Side-chain changes in a minibinder designed against a bacterial glyoxalase

The starting design was an 86-residue minibinder with a proline-rich leading segment and two arginine-rich helices, both of which lay against the target, a bacterial glyoxalase. All structures and effects on binding described here were computed, and none should be taken as a laboratory result.

Target sequence: MIAGLHHVQITIPTGTEEEAINFYCNCLQLSLEPRPDSLADRGGFWLNAGDRNIHVGVEDGINRHASKAHVAYRVFNLETCRKQLESQQVETLAGVSIPGVKRLECRDPFGNRVELVEDPRMG

Starting design: GPPPSPPSPPPRRRRLRRQLRVLLRQLRRAIRMLRRFKRQAARARRRGRSRRAQRLAALQVVAAARRIAQLIAQIAEVAREMASHQ

Folding the sequences together gives this model.
Amino acid sequence: MIAGLHHVQITIPTGTEEEAINFYCNCLQLSLEPRPDSLADRGGFWLNAGDRNIHVGVEDGINRHASKAHVAYRVFNLETCRKQLESQQVETLAGVSIPGVKRLECRDPFGNRVELVEDPRMG
Amino acid sequence: GPPPSPPSPPPRRRRLRRQLRVLLRQLRRAIRMLRRFKRQAARARRRGRSRRAQRLAALQVVAAARRIAQLIAQIAEVAREMASHQ
């Protein structure tokens, strides 16, 4: 039935695409993914996070800081990521310890929870 | 004898080589994406899309170009780490 994960969606407030691109592309260093031309006049954008895409939509009236929902991204080196986030004045928090997994959390400018995970089985 | 130990992580150099391969693939893709975003921005202007759509397309060109520079820097760092042996 289900063959795997195709993509995930997160949302940002209407009109905040520039701030969101700065966070996800400049700070987290994800790549933009082009959208079909049929979506050219819609707010939002797409990102590539390796083997899966992230769709960034627009949605107002959401208390994102209160939500536990989030995306976890695999990283090559968690300490490198921590230093990058700190250099951009993004607060990082240690997540709950999971044996064999290094992880940390932060928030995007709109309150979306972001988890970064270093899995030593990944090269 | 005792049971086999749990598997250990790959050697550091092997992990760095895998990382380098991923980064090089990402760089080749990023170059293709910059071309696509430039075409999208030109199309948005030609078709008279909204001011907001044209601005978003332009932001994406700038971000795509910056991504290439970021990848080049990351590749250089991995290559330096591989050469250092410690």

On the binder's first helix, Gln19 and Val22 rested against target Phe76, and Arg29 formed a salt bridge with target Glu33. Binder Met33, Arg36 and Phe37 gathered around target Pro34, in an extended loop. Binder Arg43, Arg47 and Arg49 paired with Asp37 farther along that loop, with Arg49 also reaching target Asp41. On the second helix, binder Leu56 and Leu59 met target Glu17 and Glu18, while Arg66, Arg67, Gln70 and Gln74 made hydrogen bonds to the target between Cys25 and Ser31.

Trial 1. F37Y was predicted to be severely damaging and was discarded. Binder Phe37, in the first helix, had lain across target Leu32, Glu33 and Pro34. Tyrosine stayed against Leu32 and Pro34 but engaged Glu33 through a backbone hydrogen bond instead, and binder Arg49 lost its salt bridge to target Asp37. Burying a hydroxyl may have cost more than the new bond repaid, although these contacts hardly account for so large an effect.

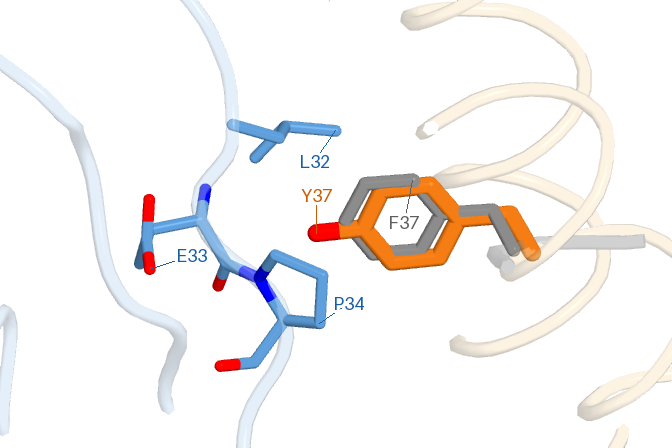
F37Y beside target Leu32, Glu33 and Pro34, with the old side chain in gray, the new one in orange and target residues in blue. Dashes in these pictures mark polar contacts in a single prediction; some don't hold up in repeat predictions, and the text doesn't count them.

Trial 2. R52M, in the second helix, was predicted to be tolerated. Arginine had only grazed target Thr14 and Gly15, whereas methionine settled against target Arg42 and Gly43. The new contact brought no evident gain, and Arg52 stayed.

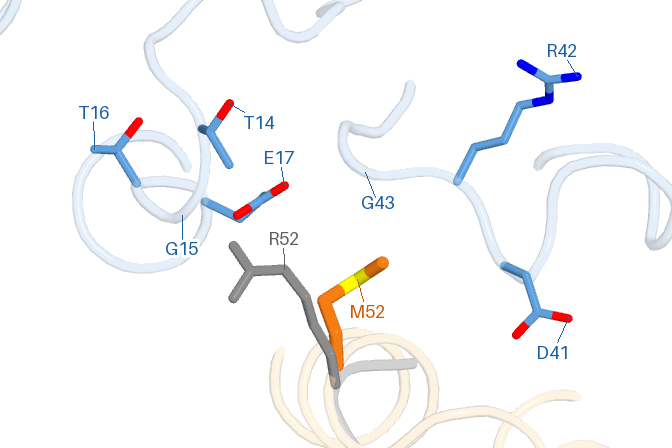
R52M with target Thr14, Gly15, Arg42 and Gly43.

Trial 3. With R29K, the design performed about as well in silico as the best design so far. Lysine preserved the first helix's salt bridge to target Glu33 but gave up arginine's contact with target Asn48, which therefore seemed to matter little. The change was not retained.

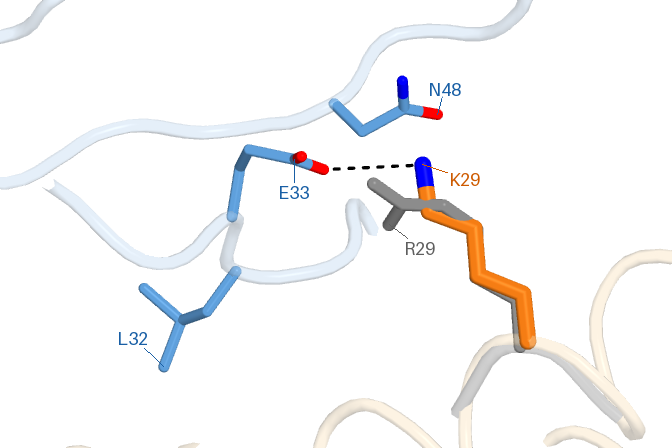
R29K with target Leu32, Glu33 and Asn48.

Trial 4. A53R left the design about equally likely to bind, by the model, and was set aside. Binder Ala53, in the second helix, had been at the fringe of target Ala40 and Asp41. The longer arginine made a hydrogen bond to the Ala40 backbone, while binder Arg49 lost its bridge to target Asp37. That bridge could evidently go without an overall penalty.

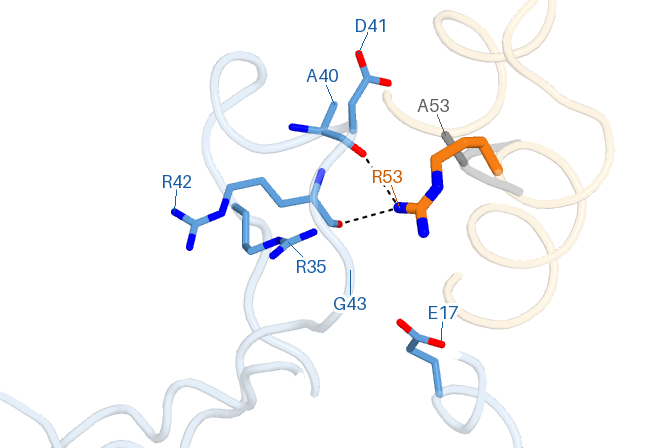
A53R near target Ala40, Asp41 and Arg42.

Trial 5. L56E was predicted to destabilize the complex and was rejected. Leucine in the second helix had rested against target Glu17, and glutamate placed a negative charge beside that acidic side chain. Repulsion and the loss of nonpolar contact were both plausible causes. Elsewhere, binder Arg18 gained contact with target Met122, and binder Arg49 parted from target Asp37.

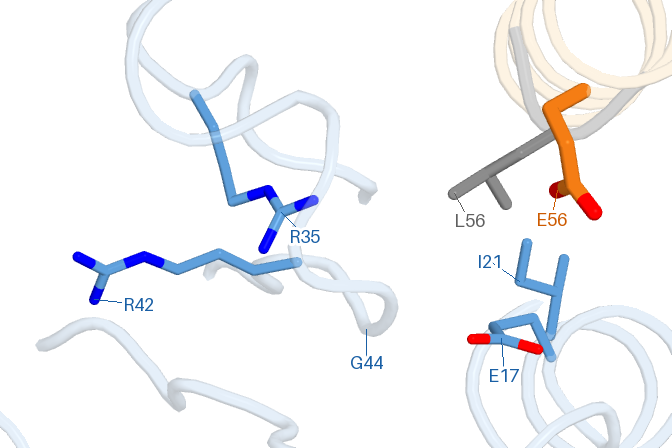
L56E with target Glu17, Ile21, Arg35 and Arg42.

Trial 6. L59M made no appreciable difference in silico. Methionine lay against target Glu18 just as leucine had, suggesting that either nonpolar side chain suited this spot on the second helix. Leu59 remained.

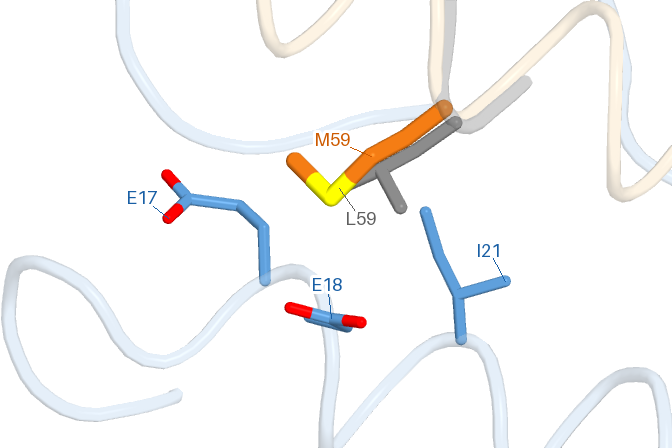
L59M with target Glu17, Glu18 and Ile21.

Trial 7. The F37T variant underperformed the best design so far in silico and was dropped. Where the phenyl ring had spanned target Leu32, Glu33 and Pro34, the short, branched threonine only brushed Pro34. With the tyrosine result, this suggested that the site favored both the reach of phenylalanine and its wholly nonpolar ring.

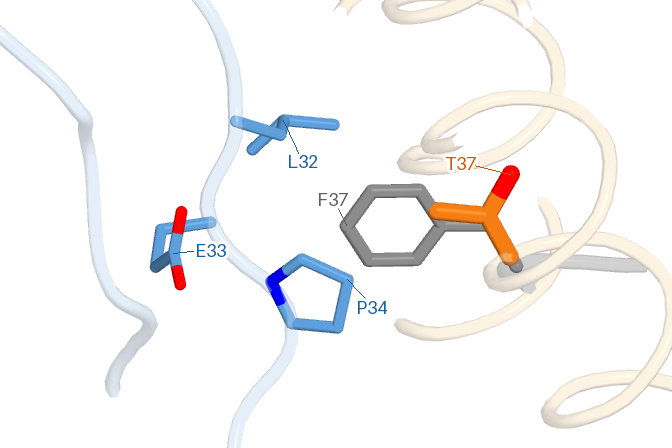
F37T with target Leu32, Glu33 and Pro34.

Trial 8. R18Y, F37W, R43H and L56Q together made the design much less likely to bind, by the model. Binder Tyr18 gained contacts with target Phe76, Met122 and Gly123, binder Pro10 met target Arg121, and Trp37 covered the same target residues as phenylalanine. However, His43 held no lasting contact, and binder Arg47 and Arg49 also lost their salt bridges, leaving target Asp37 and Asp41 without their former partners. Binder Gln56 only skimmed target Glu17, Gly44 and Phe45. The lost charge pairing, the looser contact at position 56 or the bulkier ring could each have contributed, and none of the changes was kept.

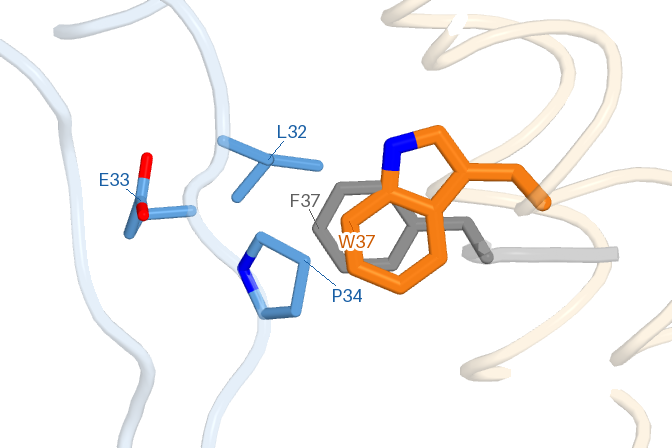
F37W with target Leu32, Glu33 and Pro34.

Trial 9. The model predicted that R29Y would be tolerated. Tyrosine replaced the salt bridge to target Glu33 with a hydrogen bond and maintained the contact with target Asn48. Since arginine, lysine and tyrosine fared alike, a long hydrogen-bond donor appeared sufficient here, charged or not. Binder Arg29 was left in place.

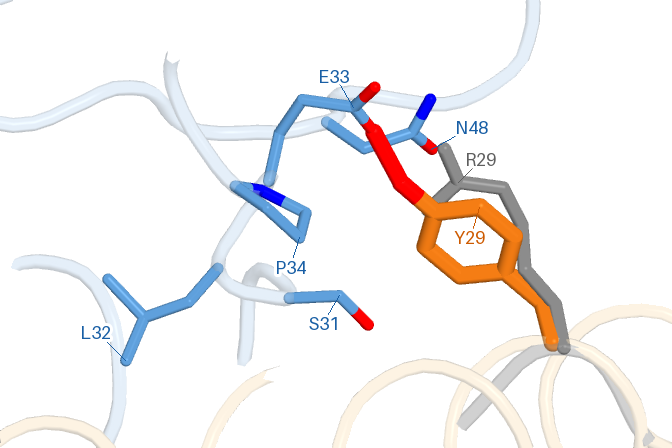
R29Y with target Glu33, Pro34 and Asn48.

Trial 10. L56G was predicted to be damaging and was not adopted. Without a side chain, the position lost its hold on target Glu17, and the bridge from binder Arg49 to target Asp37 also disappeared. Glycine adds no charge, so repulsion could not explain every setback at this position. Loss of leucine's nonpolar surface fitted both the glycine and glutamate results, and glycine may also have loosened the helix.

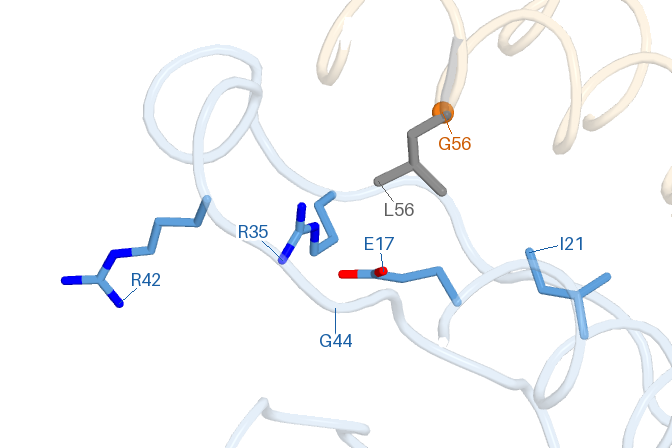
L56G with target Glu17, Ile21, Arg35 and Arg42.

Trial 11. A53E was predicted neither to stabilize nor to destabilize the complex appreciably. Glutamate pressed closer than alanine to target Ala40 and Asp41 and made a hydrogen bond to the Asp41 backbone. It also brought a negative charge near Asp41, and binder Arg49 lost its bridges to target Asp37 and Asp41. Gains and losses may have offset each other. Ala53 was kept, its position having accepted either charge.

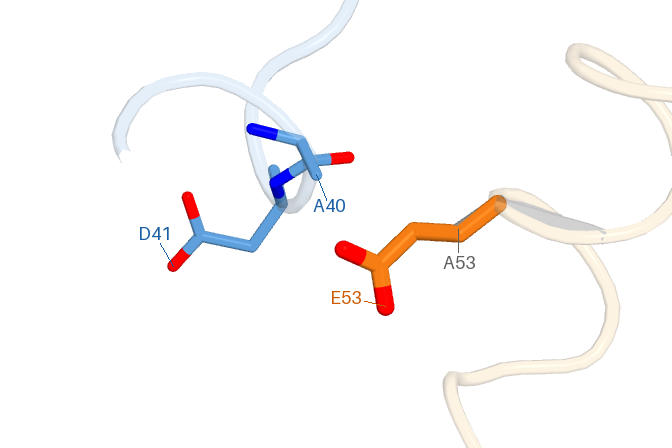
A53E with target Ala40 and Asp41.

Trial 12. The combination of R47N, S50N, L56Y and Q74N performed on a par with the best design so far in silico. Binder Asn47 no longer reached target Asp37, and binder Arg49 again lost its salt bridges. In exchange, Asn50, in the loop between the helices, made a hydrogen bond to target Asp41, and Tyr56 spread from target Glu17 to Asp41, Arg42 and Gly43. Binder Arg52 bonded to the target's Asp41 backbone, Ala53 met target Ala40, and Asn74 preserved the hydrogen bond to target Gln29. The result was consistent with position 56 needing a substantial nonpolar surface, though tyrosine was not tested alone. The set was not carried forward.

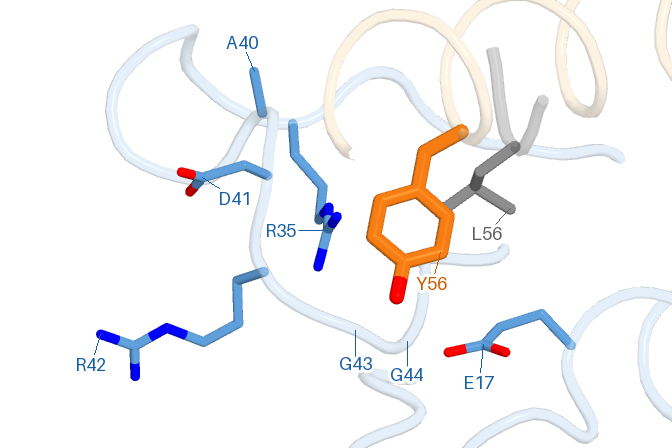
L56Y with target Glu17, Asp41, Arg42 and Gly43.

Trial 13. R32L was predicted to be advantageous, and the variant became the best design so far. Neither arginine nor leucine at this position in the binder's first helix made a persistent contact with the target, so the interface did not explain the gain. Removing a charge from a helix crowded with arginines may have reduced repulsion within the binder.

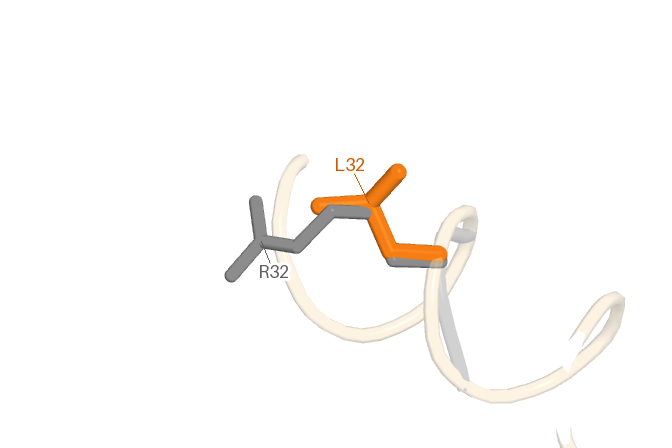
R32L, with no target residue near enough to be drawn.

Trial 14. Added to R32L, V22F was predicted to stabilize the complex and was retained. Valine in the first helix had touched only target Phe76, whereas phenylalanine reached both Phe76 and Gly50. A broad ring can lie against another aromatic side chain and approach the backbone left exposed by glycine, which probably helped. Elsewhere, binder Pro10 met target Pro120, binder Gln26 made a hydrogen bond to target Ser31, and binder Arg29 regained contact with target Asn48. Binder Gln70 lost its bond to the backbone of target Asn26.

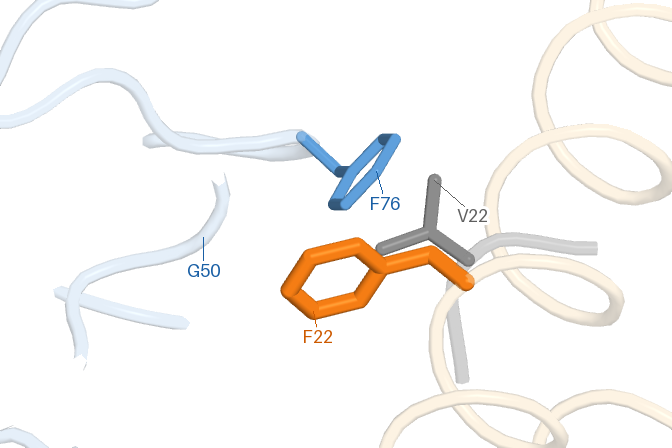
V22F with target Gly50 and Phe76.

Trial 15. A variant adding R15N, M33A, R36E and R67V outperformed the best design so far in silico and replaced it. In the first helix, Asn15 remained at the margin of target Phe76, and Ala33 and Glu36 still touched target Pro34. In the second, Arg67 had made hydrogen bonds to target Ser31 and the backbone of target Gln29. Valine gave these up and nestled against target Cys25 and Ser31. Binder Pro10, Gln26 and Gln60 lost their contacts with target Pro120, Ser31 and Leu32, respectively. The compact nonpolar contact or the lower positive charge could have helped, but no single change could be credited.

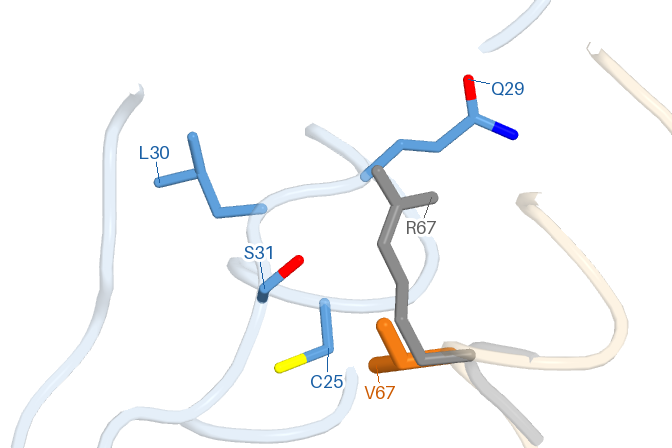
R67V with target Cys25, Gln29, Leu30 and Ser31.

Trial 16. R43N, near the end of the first helix, left the design no more or less likely to bind, by the model. Asparagine was only just in touch with target Asp37, and binder Arg47 and Arg49 also lost their bridges to it, with Arg49 easing away from target Asp41. Binder Arg39 formed a new bridge to Asp37, although binder Glu36 also came near that negative charge. Neighboring arginines thus seemed able to substitute for one another. Arg43 was retained.

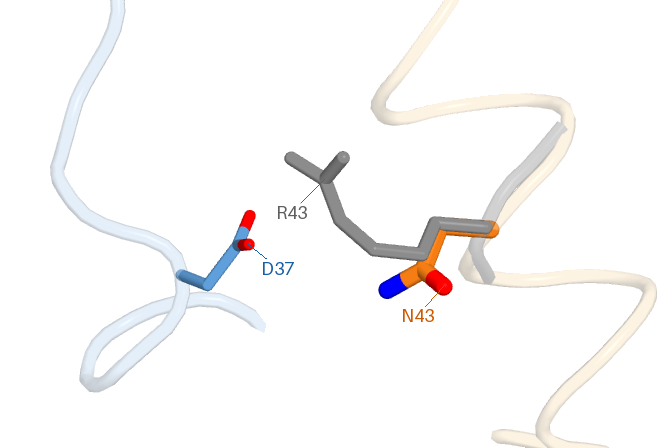
R43N with target Asp37.

Trial 17. Q19E was predicted to be tolerated, without benefit, and was not kept. Glutamate in the first helix lay against target Phe76 as glutamine had. The two are nearly the same shape, so this contact probably depended little on charge.

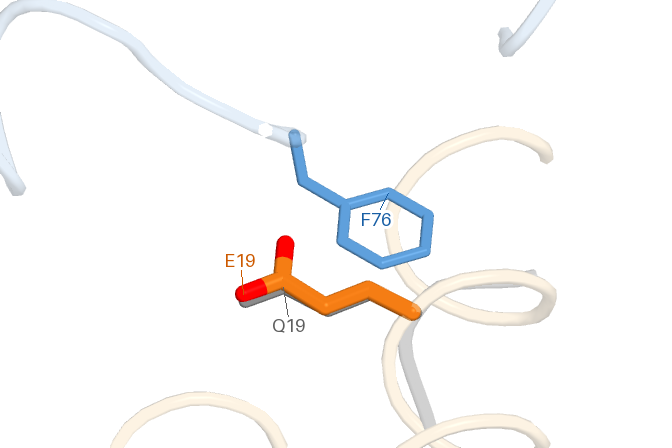
Q19E with target Phe76.

The best design overall came from trial 15 and carried R15N, V22F, R32L, M33A, R36E and R67V. It far outperformed the starting design in silico, and its interface was predicted with confidence.

Final design: GPPPSPPSPPPRRRNLRRQLRFLLRQLRRAILALREFKRQAARARRRGRSRRAQRLAALQVVAAARVIAQLIAQIAEVAREMASHQ

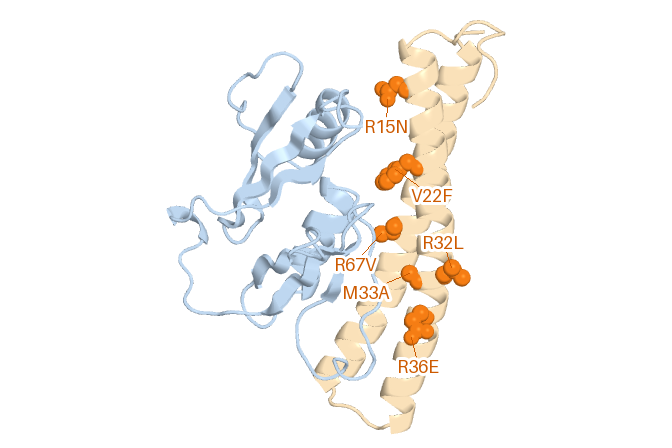
The final complex, with the target in pale blue, the binder in pale orange and side chains that differ from the start as orange spheres.

Against this target, the predictions favored nonpolar contacts at a few positions. They preferred phenylalanine at binder position 37, across target Leu32, Glu33 and Pro34, and at position 22, against target Gly50 and Phe76. Position 56, beside target Glu17, was well served by leucine, with tyrosine accepted in combination. Leucine or methionine suited position 59, beside target Glu18. Valine at position 67, against target Cys25 and Ser31, was supported only as part of a group of changes.

The predictions were more permissive about polar contacts. They accepted arginine, lysine or tyrosine at binder position 29, facing target Glu33. Binder Arg43, Arg47 and Arg49 complemented the target's acidic loop at Asp37 and Asp41, but individual bridges appeared replaceable, and away from the interface leucine was favored over arginine at position 32. The predictions argued against tyrosine or threonine at position 37, against glutamate or glycine at position 56, and against assuming that an extra hydrogen bond makes a better design.